User: I want to learn what makes a small binder better against the DUF3783 domain-containing protein from Thermococcus. Here are the starting sequences.
Target: MKLLLIGFTEEEIERIAKLGYPILPVPEHFRKLTLTEILERTTEDGNLDWTGERFVIMHDLDNEGIKRVIGDVRKLAEGRVIFATTTETNLSWTLEELLEELRREDEYFRAVREAKKQTRGKRGLFLDIGNVK
Binder, 84 residues: NNRNENRYNGIALIYIEELEEALREVEAHEGLSEEERASFRAELEFLLSLLGQYRGDHPFPFSNEDAEEIEDLLAQVYEAIRSR
How does this starting design sit?

Expert: The binder has three helices, with a loop between helices 2 and 3 that also lies on the target. On helix 1, binder Ile11 and Ile14 lie against a greasy patch that includes the target's Ile66. On helix 2, Phe46 and Leu50 meet the target's Val112 and Phe109, while Glu43 pairs with its Lys116. In the loop, Tyr54, Pro59 and Pro61 line up along the stretch from the target's Trp93 to Asp106, and the backbone of Phe62 hydrogen-bonds to that of the target's Phe83. Helix 3 brings Asn64 to the backbone of the target's Gly79 and Val81, and acidic residues to its arginines. Structures and verdicts alike come from computer prediction, not from an assay, so whether any of these designs really binds is unknown.

User: Start on helix 2 with A38V. What does this slightly larger side chain do?

Expert: The modelled interface stays about as it was, so the starting design remains the incumbent. Neither Ala38 nor Val38 makes a steady contact with the target. The likely reason is simply that the position lies away from the interface.

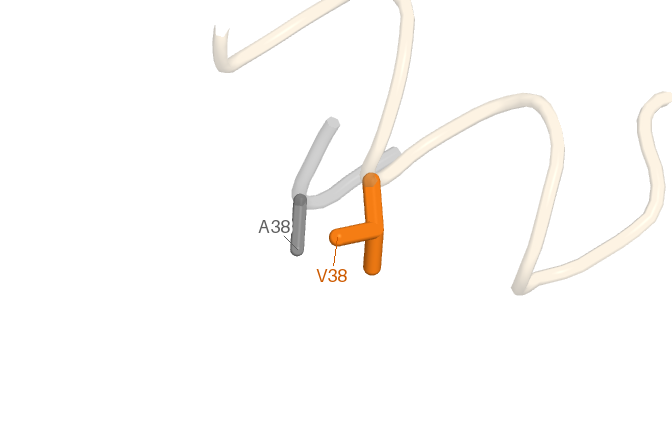
A38V, with the old side chain in gray and the new one in orange; no target residue (blue) is close enough to be drawn. In every panel, a dashed line is a polar contact in that particular model; the text goes by what most predictions agree on, which may be fewer bonds.

User: Now the loop. What about P61Y, which swaps a compact proline for a large aromatic residue?

Expert: The modelled interface deteriorates, and the change is dropped. Pro61 sits against the target's Leu102, Glu105 and Asp106. Tyr61 keeps the first two, trades Asp106 for Phe109, and the whole pose shifts. Tyrosine's bulk probably suits this spot less well than proline's compact shape.

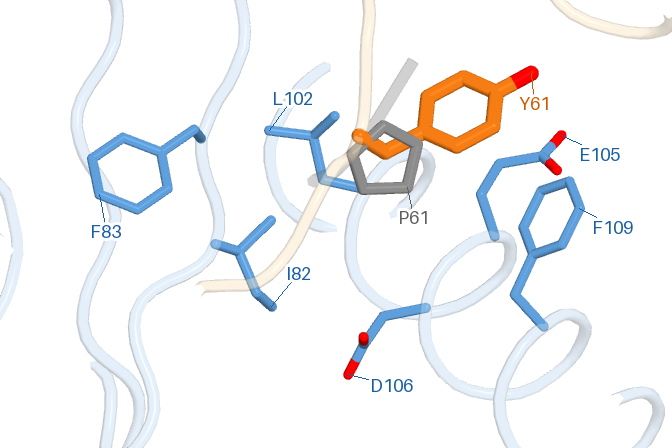
P61Y beside the target's Leu102, Glu105, Asp106 and Phe109.

User: On helix 1, what happens with I11S?

Expert: This variant is expected to be a weaker binder, so the incumbent stands. Ile11 lies against six target residues: Met58, Ile66, Ile70, Phe83, Ala84 and Thr85. Ser11 only grazes Ile66 and Ile70, and binder Ala67 also loses its contact with the target's Arg74. A small polar side chain presumably cannot fill a largely greasy pocket.

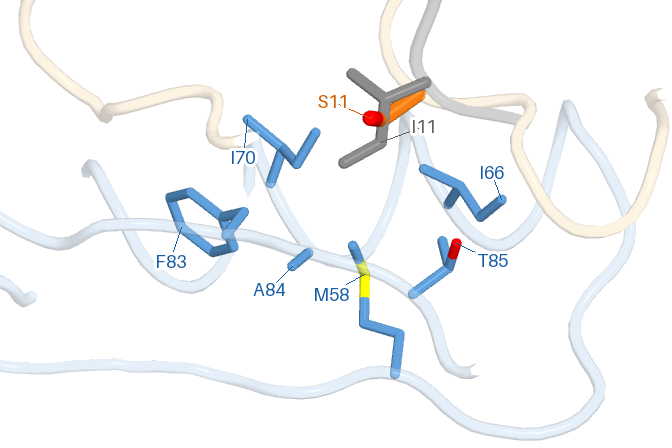
I11S among the target's Met58, Ile66, Ile70, Phe83, Ala84 and Thr85.

User: Next, a pair near the same end of the binder: N9H + I14T. Does it help?

Expert: There is no real change in the prediction, and the pair is not carried forward. His9 gains a hydrogen bond to the target's Thr85, which Asn9 hardly reaches. Ile14 touches the target's Asn63, Ile66 and Lys67; Thr14 keeps Lys67 and hydrogen-bonds through its side chain to the backbone of Asn63, but gives up Ile66. The new polar contacts may offset the lost greasy one, though the two changes cannot be separated.

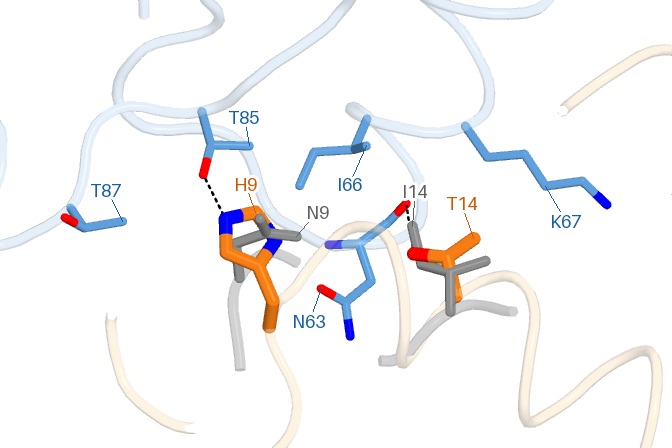
N9H and I14T near the target's Asn63, Ile66, Lys67 and Thr85.

User: Back in the loop, consider F62I. Is the aromatic ring needed there?

Expert: Apparently not: the modelled interface improves, and this variant becomes the incumbent. Phe62 rests on the target's Ile70, a contact Ile62 does not keep. The backbone hydrogen bond to the target's Phe83 survives. Elsewhere, binder Leu51 picks up the target's Phe109 and Pro59 loses Glu101. These contacts do not clearly explain the gain.

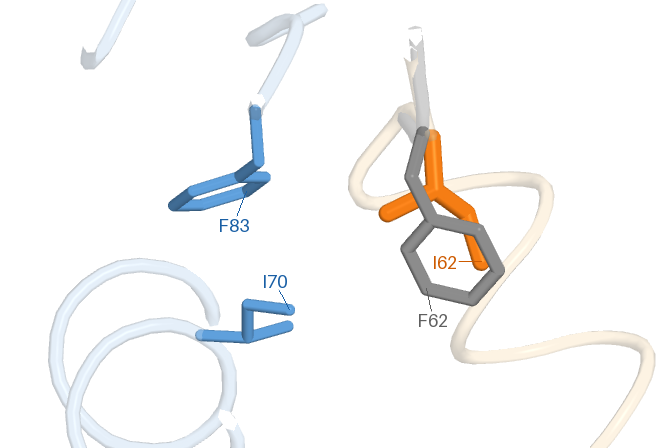
F62I beside the target's Ile70 and Phe83.

User: Three changes at once now: E18G on helix 1, with H29S and H58R in loops. How does that variant do?

Expert: It is expected to be a stronger binder than the incumbent and takes its place. Glu18 gives up a salt bridge with the target's Lys67, and Gly18 puts nothing in its stead. Position 29 has no steady target contact either way. His58 hardly meets the target's Glu105, whereas Arg58 forms a salt bridge with it. That new pairing of opposite charges is a plausible source of the gain, but the three changes came together.

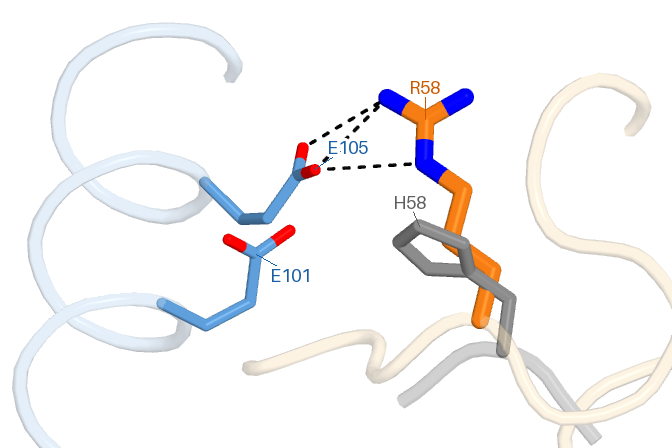
H58R facing the target's Glu101 and Glu105.

User: On helix 3, what does E69Y do, replacing an acid with an aromatic residue?

Expert: The prediction hardly moves, and Glu69 stays. Glu69 has salt bridges with the target's Arg113 and Lys117. Tyr69 loses both but still lies against Arg113, while binder Phe46 lets go of that arginine. An aromatic ring can sit well against an arginine, which may make up for the lost charge pairing.

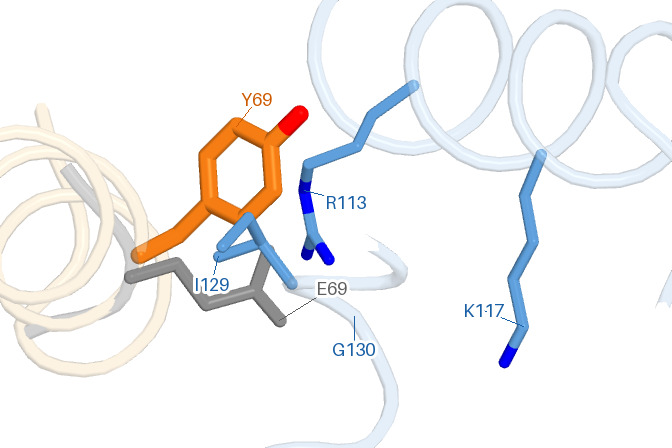
E69Y near the target's Arg113 and Lys117.

User: Suppose that same change comes with two others: E43D + P59K + E69Y?

Expert: The modelled interface deteriorates this time, and none of the three is kept. Asp43 still pairs with the target's Arg120 and adds Lys116. Lys59 keeps Pro59's contacts with the target's Trp93 and Leu98 and adds Glu101. Tyr69 again keeps only Arg113. Among the losses elsewhere, binder Ile11 no longer touches the target's Phe83. Since E69Y alone is roughly neutral, the drop seems to come from E43D, P59K or the combination; the contacts at those two positions don't explain it.

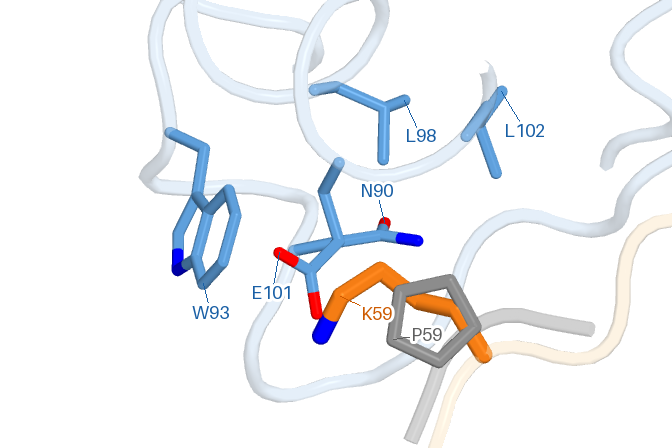
P59K beside the target's Trp93, Leu98, Glu101 and Leu102.

User: What if two earlier changes are undone, with S29H + I62F?

Expert: This variant is expected to be a weaker binder, so Ser29 and Ile62 remain. Residue 29 still has no steady target contact, and Phe62 keeps the backbone hydrogen bond to the target's Phe83. The contacts say little about the cause. The result does agree with F62I on its own, where isoleucine was preferred, but S29H came along, so the drop can't be pinned on position 62.

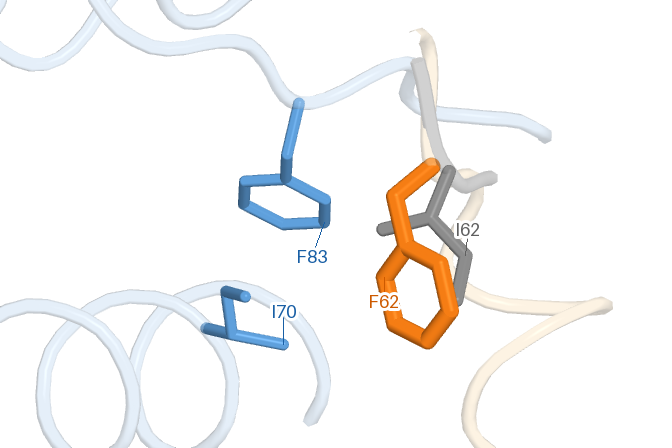
I62F beside the target's Ile70 and Phe83.

User: At the start of the loop, try Y54L. Can a greasy side chain replace tyrosine?

Expert: No, the modelled interface deteriorates badly, and Tyr54 stays. Tyr54 hydrogen-bonds to the target's Glu105 and lies against it. Leu54 turns to the target's Phe109 instead, and binder Leu51 and Asp66 both lose their contacts with that phenylalanine. Leucine has no polar group to offer Glu105, which probably accounts for part of the fall.

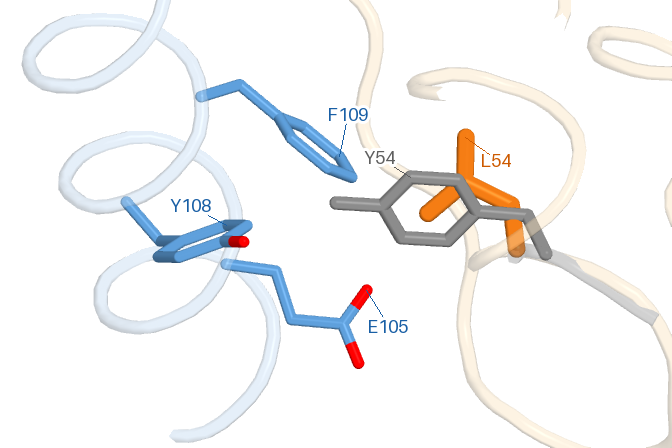
Y54L near the target's Glu105, Tyr108 and Phe109.

User: On helix 2, how about L50M, one greasy side chain for another?

Expert: It makes little difference, and the incumbent is unchanged. Leu50 touches the target's Tyr108, Phe109 and Val112; Met50 keeps the last two. Binder Pro59 also loses the target's Leu98. Methionine is similar in size and greasiness, which likely explains the tolerance.

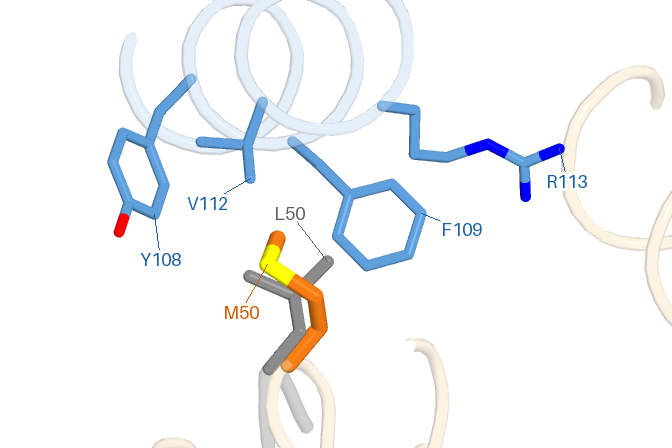
L50M among the target's Tyr108, Phe109, Val112 and Arg113.

User: Return to position 69 with E69F, an aromatic residue without tyrosine's hydroxyl. Any different?

Expert: Again the variant comes out level with the incumbent, and Glu69 is retained. Phe69 loses the salt bridges with the target's Arg113 and Lys117 but still rests on Arg113. Binder Glu65 now forms a salt bridge with that arginine, while Phe46 loses touch with it. As with tyrosine, the ring's contact with arginine may compensate for the missing charge.

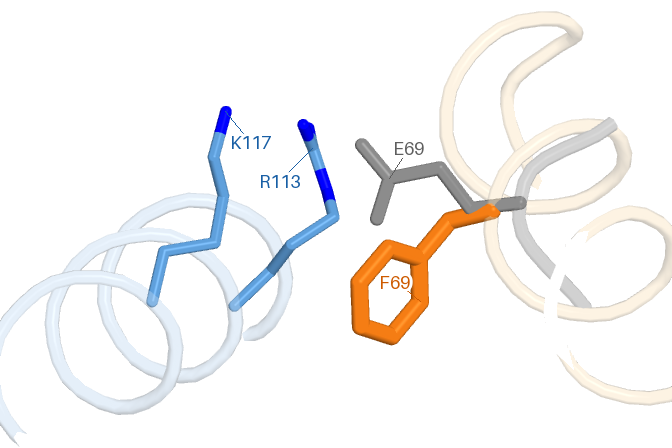
E69F near the target's Arg113 and Lys117.

User: Further along helix 3, what about E71D, which keeps the charge but shortens the side chain?

Expert: The modelled interface improves, and Asp71 joins the incumbent. Both Glu71 and Asp71 form a salt bridge with the target's Arg74, and the only other difference is that binder Pro59 loses the target's Leu98. The contacts therefore don't show why the shorter acid does better.

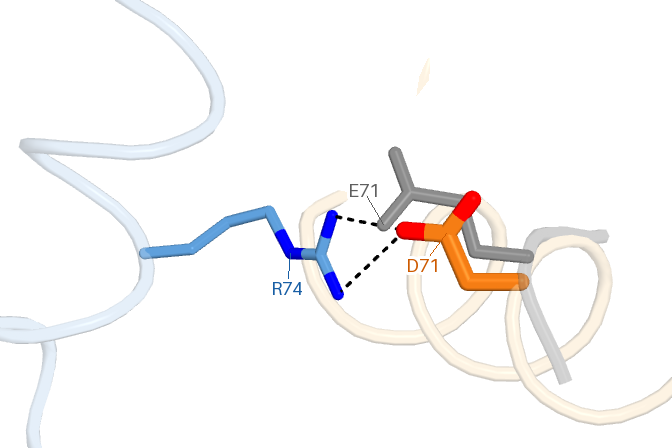
E71D facing the target's Arg74.

User: Next, two side chains cut back to alanine: F46A + E65A. How much is lost?

Expert: Surprisingly little: the prediction stays level, and the pair is not adopted. Phe46 touches the target's Val112, Arg113 and Lys116, of which Ala46 keeps only Lys116. Glu65 has a salt bridge with the target's Arg80, and Ala65 scarcely meets it. Meanwhile, binder Ser63 gains a hydrogen bond to Arg80 and Tyr54 settles against Glu105. Such gains may offset the losses, but neither alanine is tested alone.

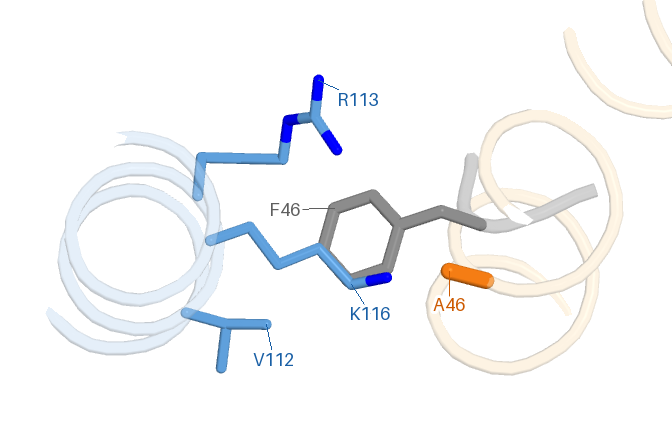
F46A beside the target's Val112, Arg113 and Lys116.

User: And S29H + R58H + D72E, which brings both histidines back and lengthens an acid on helix 3?

Expert: That variant is expected to be a weaker binder, and the incumbent holds. Residues 29 and 72 make no steady target contact before or after. Arg58 has a salt bridge with the target's Glu105 that His58 loses, and binder Gln53 drops its hydrogen bond to the target's Tyr108. The missing charge pair is a likely contributor, though the changes are not separated.

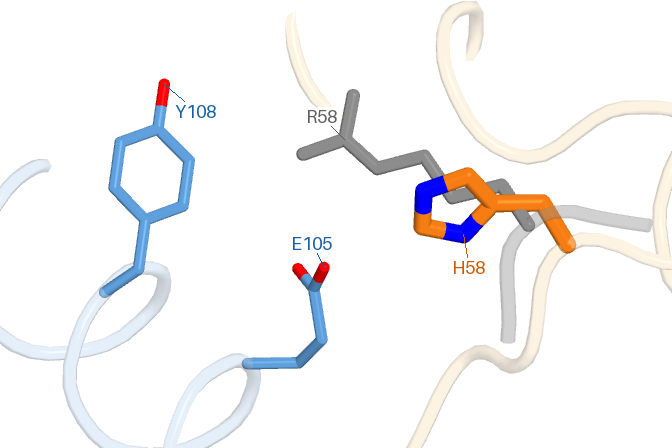
R58H near the target's Glu105 and Tyr108.

User: Now G10P on helix 1 with E65Y on helix 3. What do they do together?

Expert: The modelled interface improves, and both changes go into the incumbent. Pro10, like Gly10, makes only slight contact with the target. Glu65 gives up its salt bridge with the target's Arg80, but Tyr65 lies against Gly79 and Arg80 and hydrogen-bonds through its side chain to the backbone of Arg80. Tyrosine's mix of ring and hydroxyl may suit this spot, though G10P could share the credit.

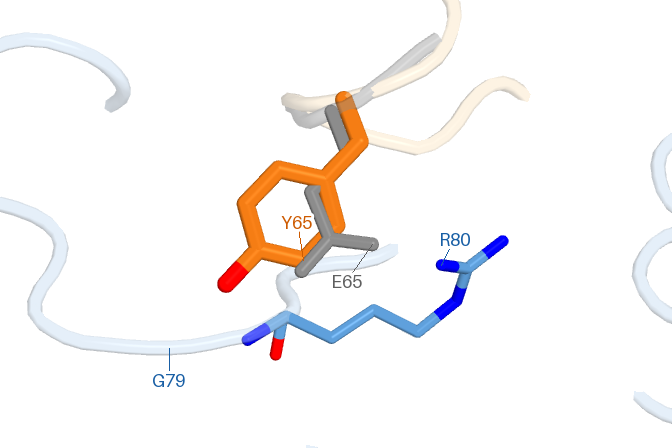
E65Y beside the target's Gly79 and Arg80.

User: What about L50M + N64E, the second of them at the start of helix 3?

Expert: The modelled interface deteriorates sharply, and neither change is kept. Met50 loses the target's Tyr108 and Arg113 but keeps Phe109 and Val112. Asn64's side chain hydrogen-bonds to the backbone of the target's Gly79 and Val81; Glu64 retains only the Val81 bond, though its own backbone still pairs with Val81's. L50M alone made little difference in an earlier incumbent, so suspicion falls on N64E, where an acid seems a poor stand-in for the neutral amide.

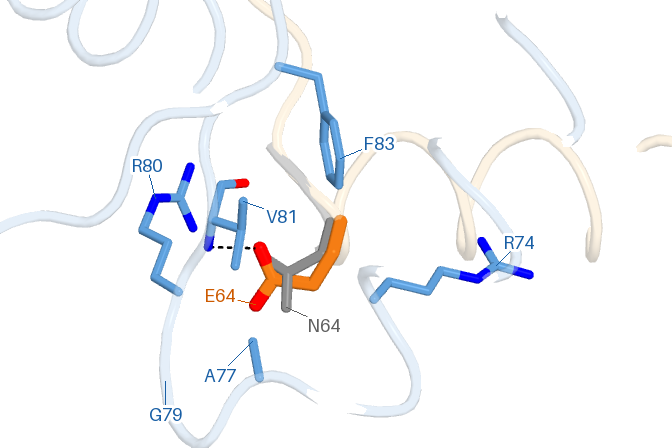
N64E among the target's Arg74, Gly79, Arg80 and Val81.

User: Which design stands as the overall best, then?

Expert: It is the incumbent that carries G10P, E18G, H29S, H58R, F62I, E65Y and E71D, and its modelled interface is far better than the starting design's.
Final binder: NNRNENRYNPIALIYIEGLEEALREVEASEGLSEEERASFRAELEFLLSLLGQYRGDRPFPISNYDAEEIDDLLAQVYEAIRSR

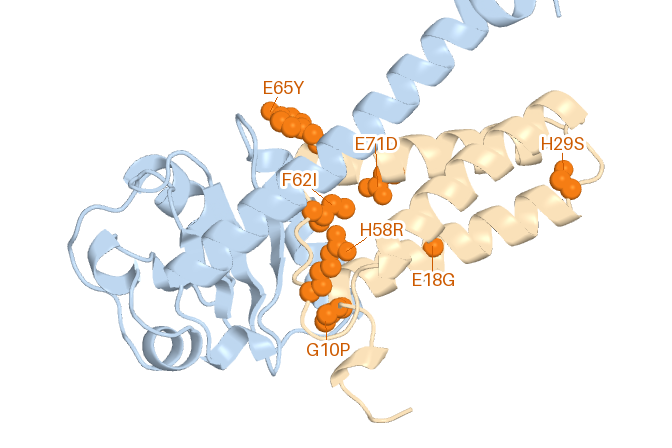
The whole final complex, target in pale blue and binder in pale orange, with the side chains that differ from the start as orange spheres.

User: So what does this target want from a binder?

Expert: The predictions favor a greasy anchor at binder position 11, where isoleucine fills the pocket around the target's Met58 and Phe83 and serine fails. In the loop, they favor tyrosine at 54, which can both touch and hydrogen-bond to the target's Glu105, and compact proline at 61. Isoleucine beats phenylalanine at 62 when tested alone. Arginine at 58 looks useful opposite Glu105, though it was always changed along with other positions.

On helix 3, asparagine at 64 appears important for reaching the backbone of the target's Gly79 and Val81; the evidence against glutamate there includes L50M. An acid at 71 suits the target's Arg74, with aspartate preferred to glutamate. Tyrosine at 65 looks favorable, with the caveat that it arrived with G10P.

Other places are more forgiving. Position 50 accepts leucine or methionine, and 69 accepts glutamate, tyrosine or phenylalanine. Position 14 tolerates threonine, at least alongside N9H.

What to avoid is a small polar residue in the greasy pocket, a purely greasy one facing Glu105 from position 54, and bulk at 61. Be wary, too, of an acid at 64 and of changing 43 and 59 together. A lost contact is not always costly, and a kept one is no guarantee, so each idea is best tested on its own.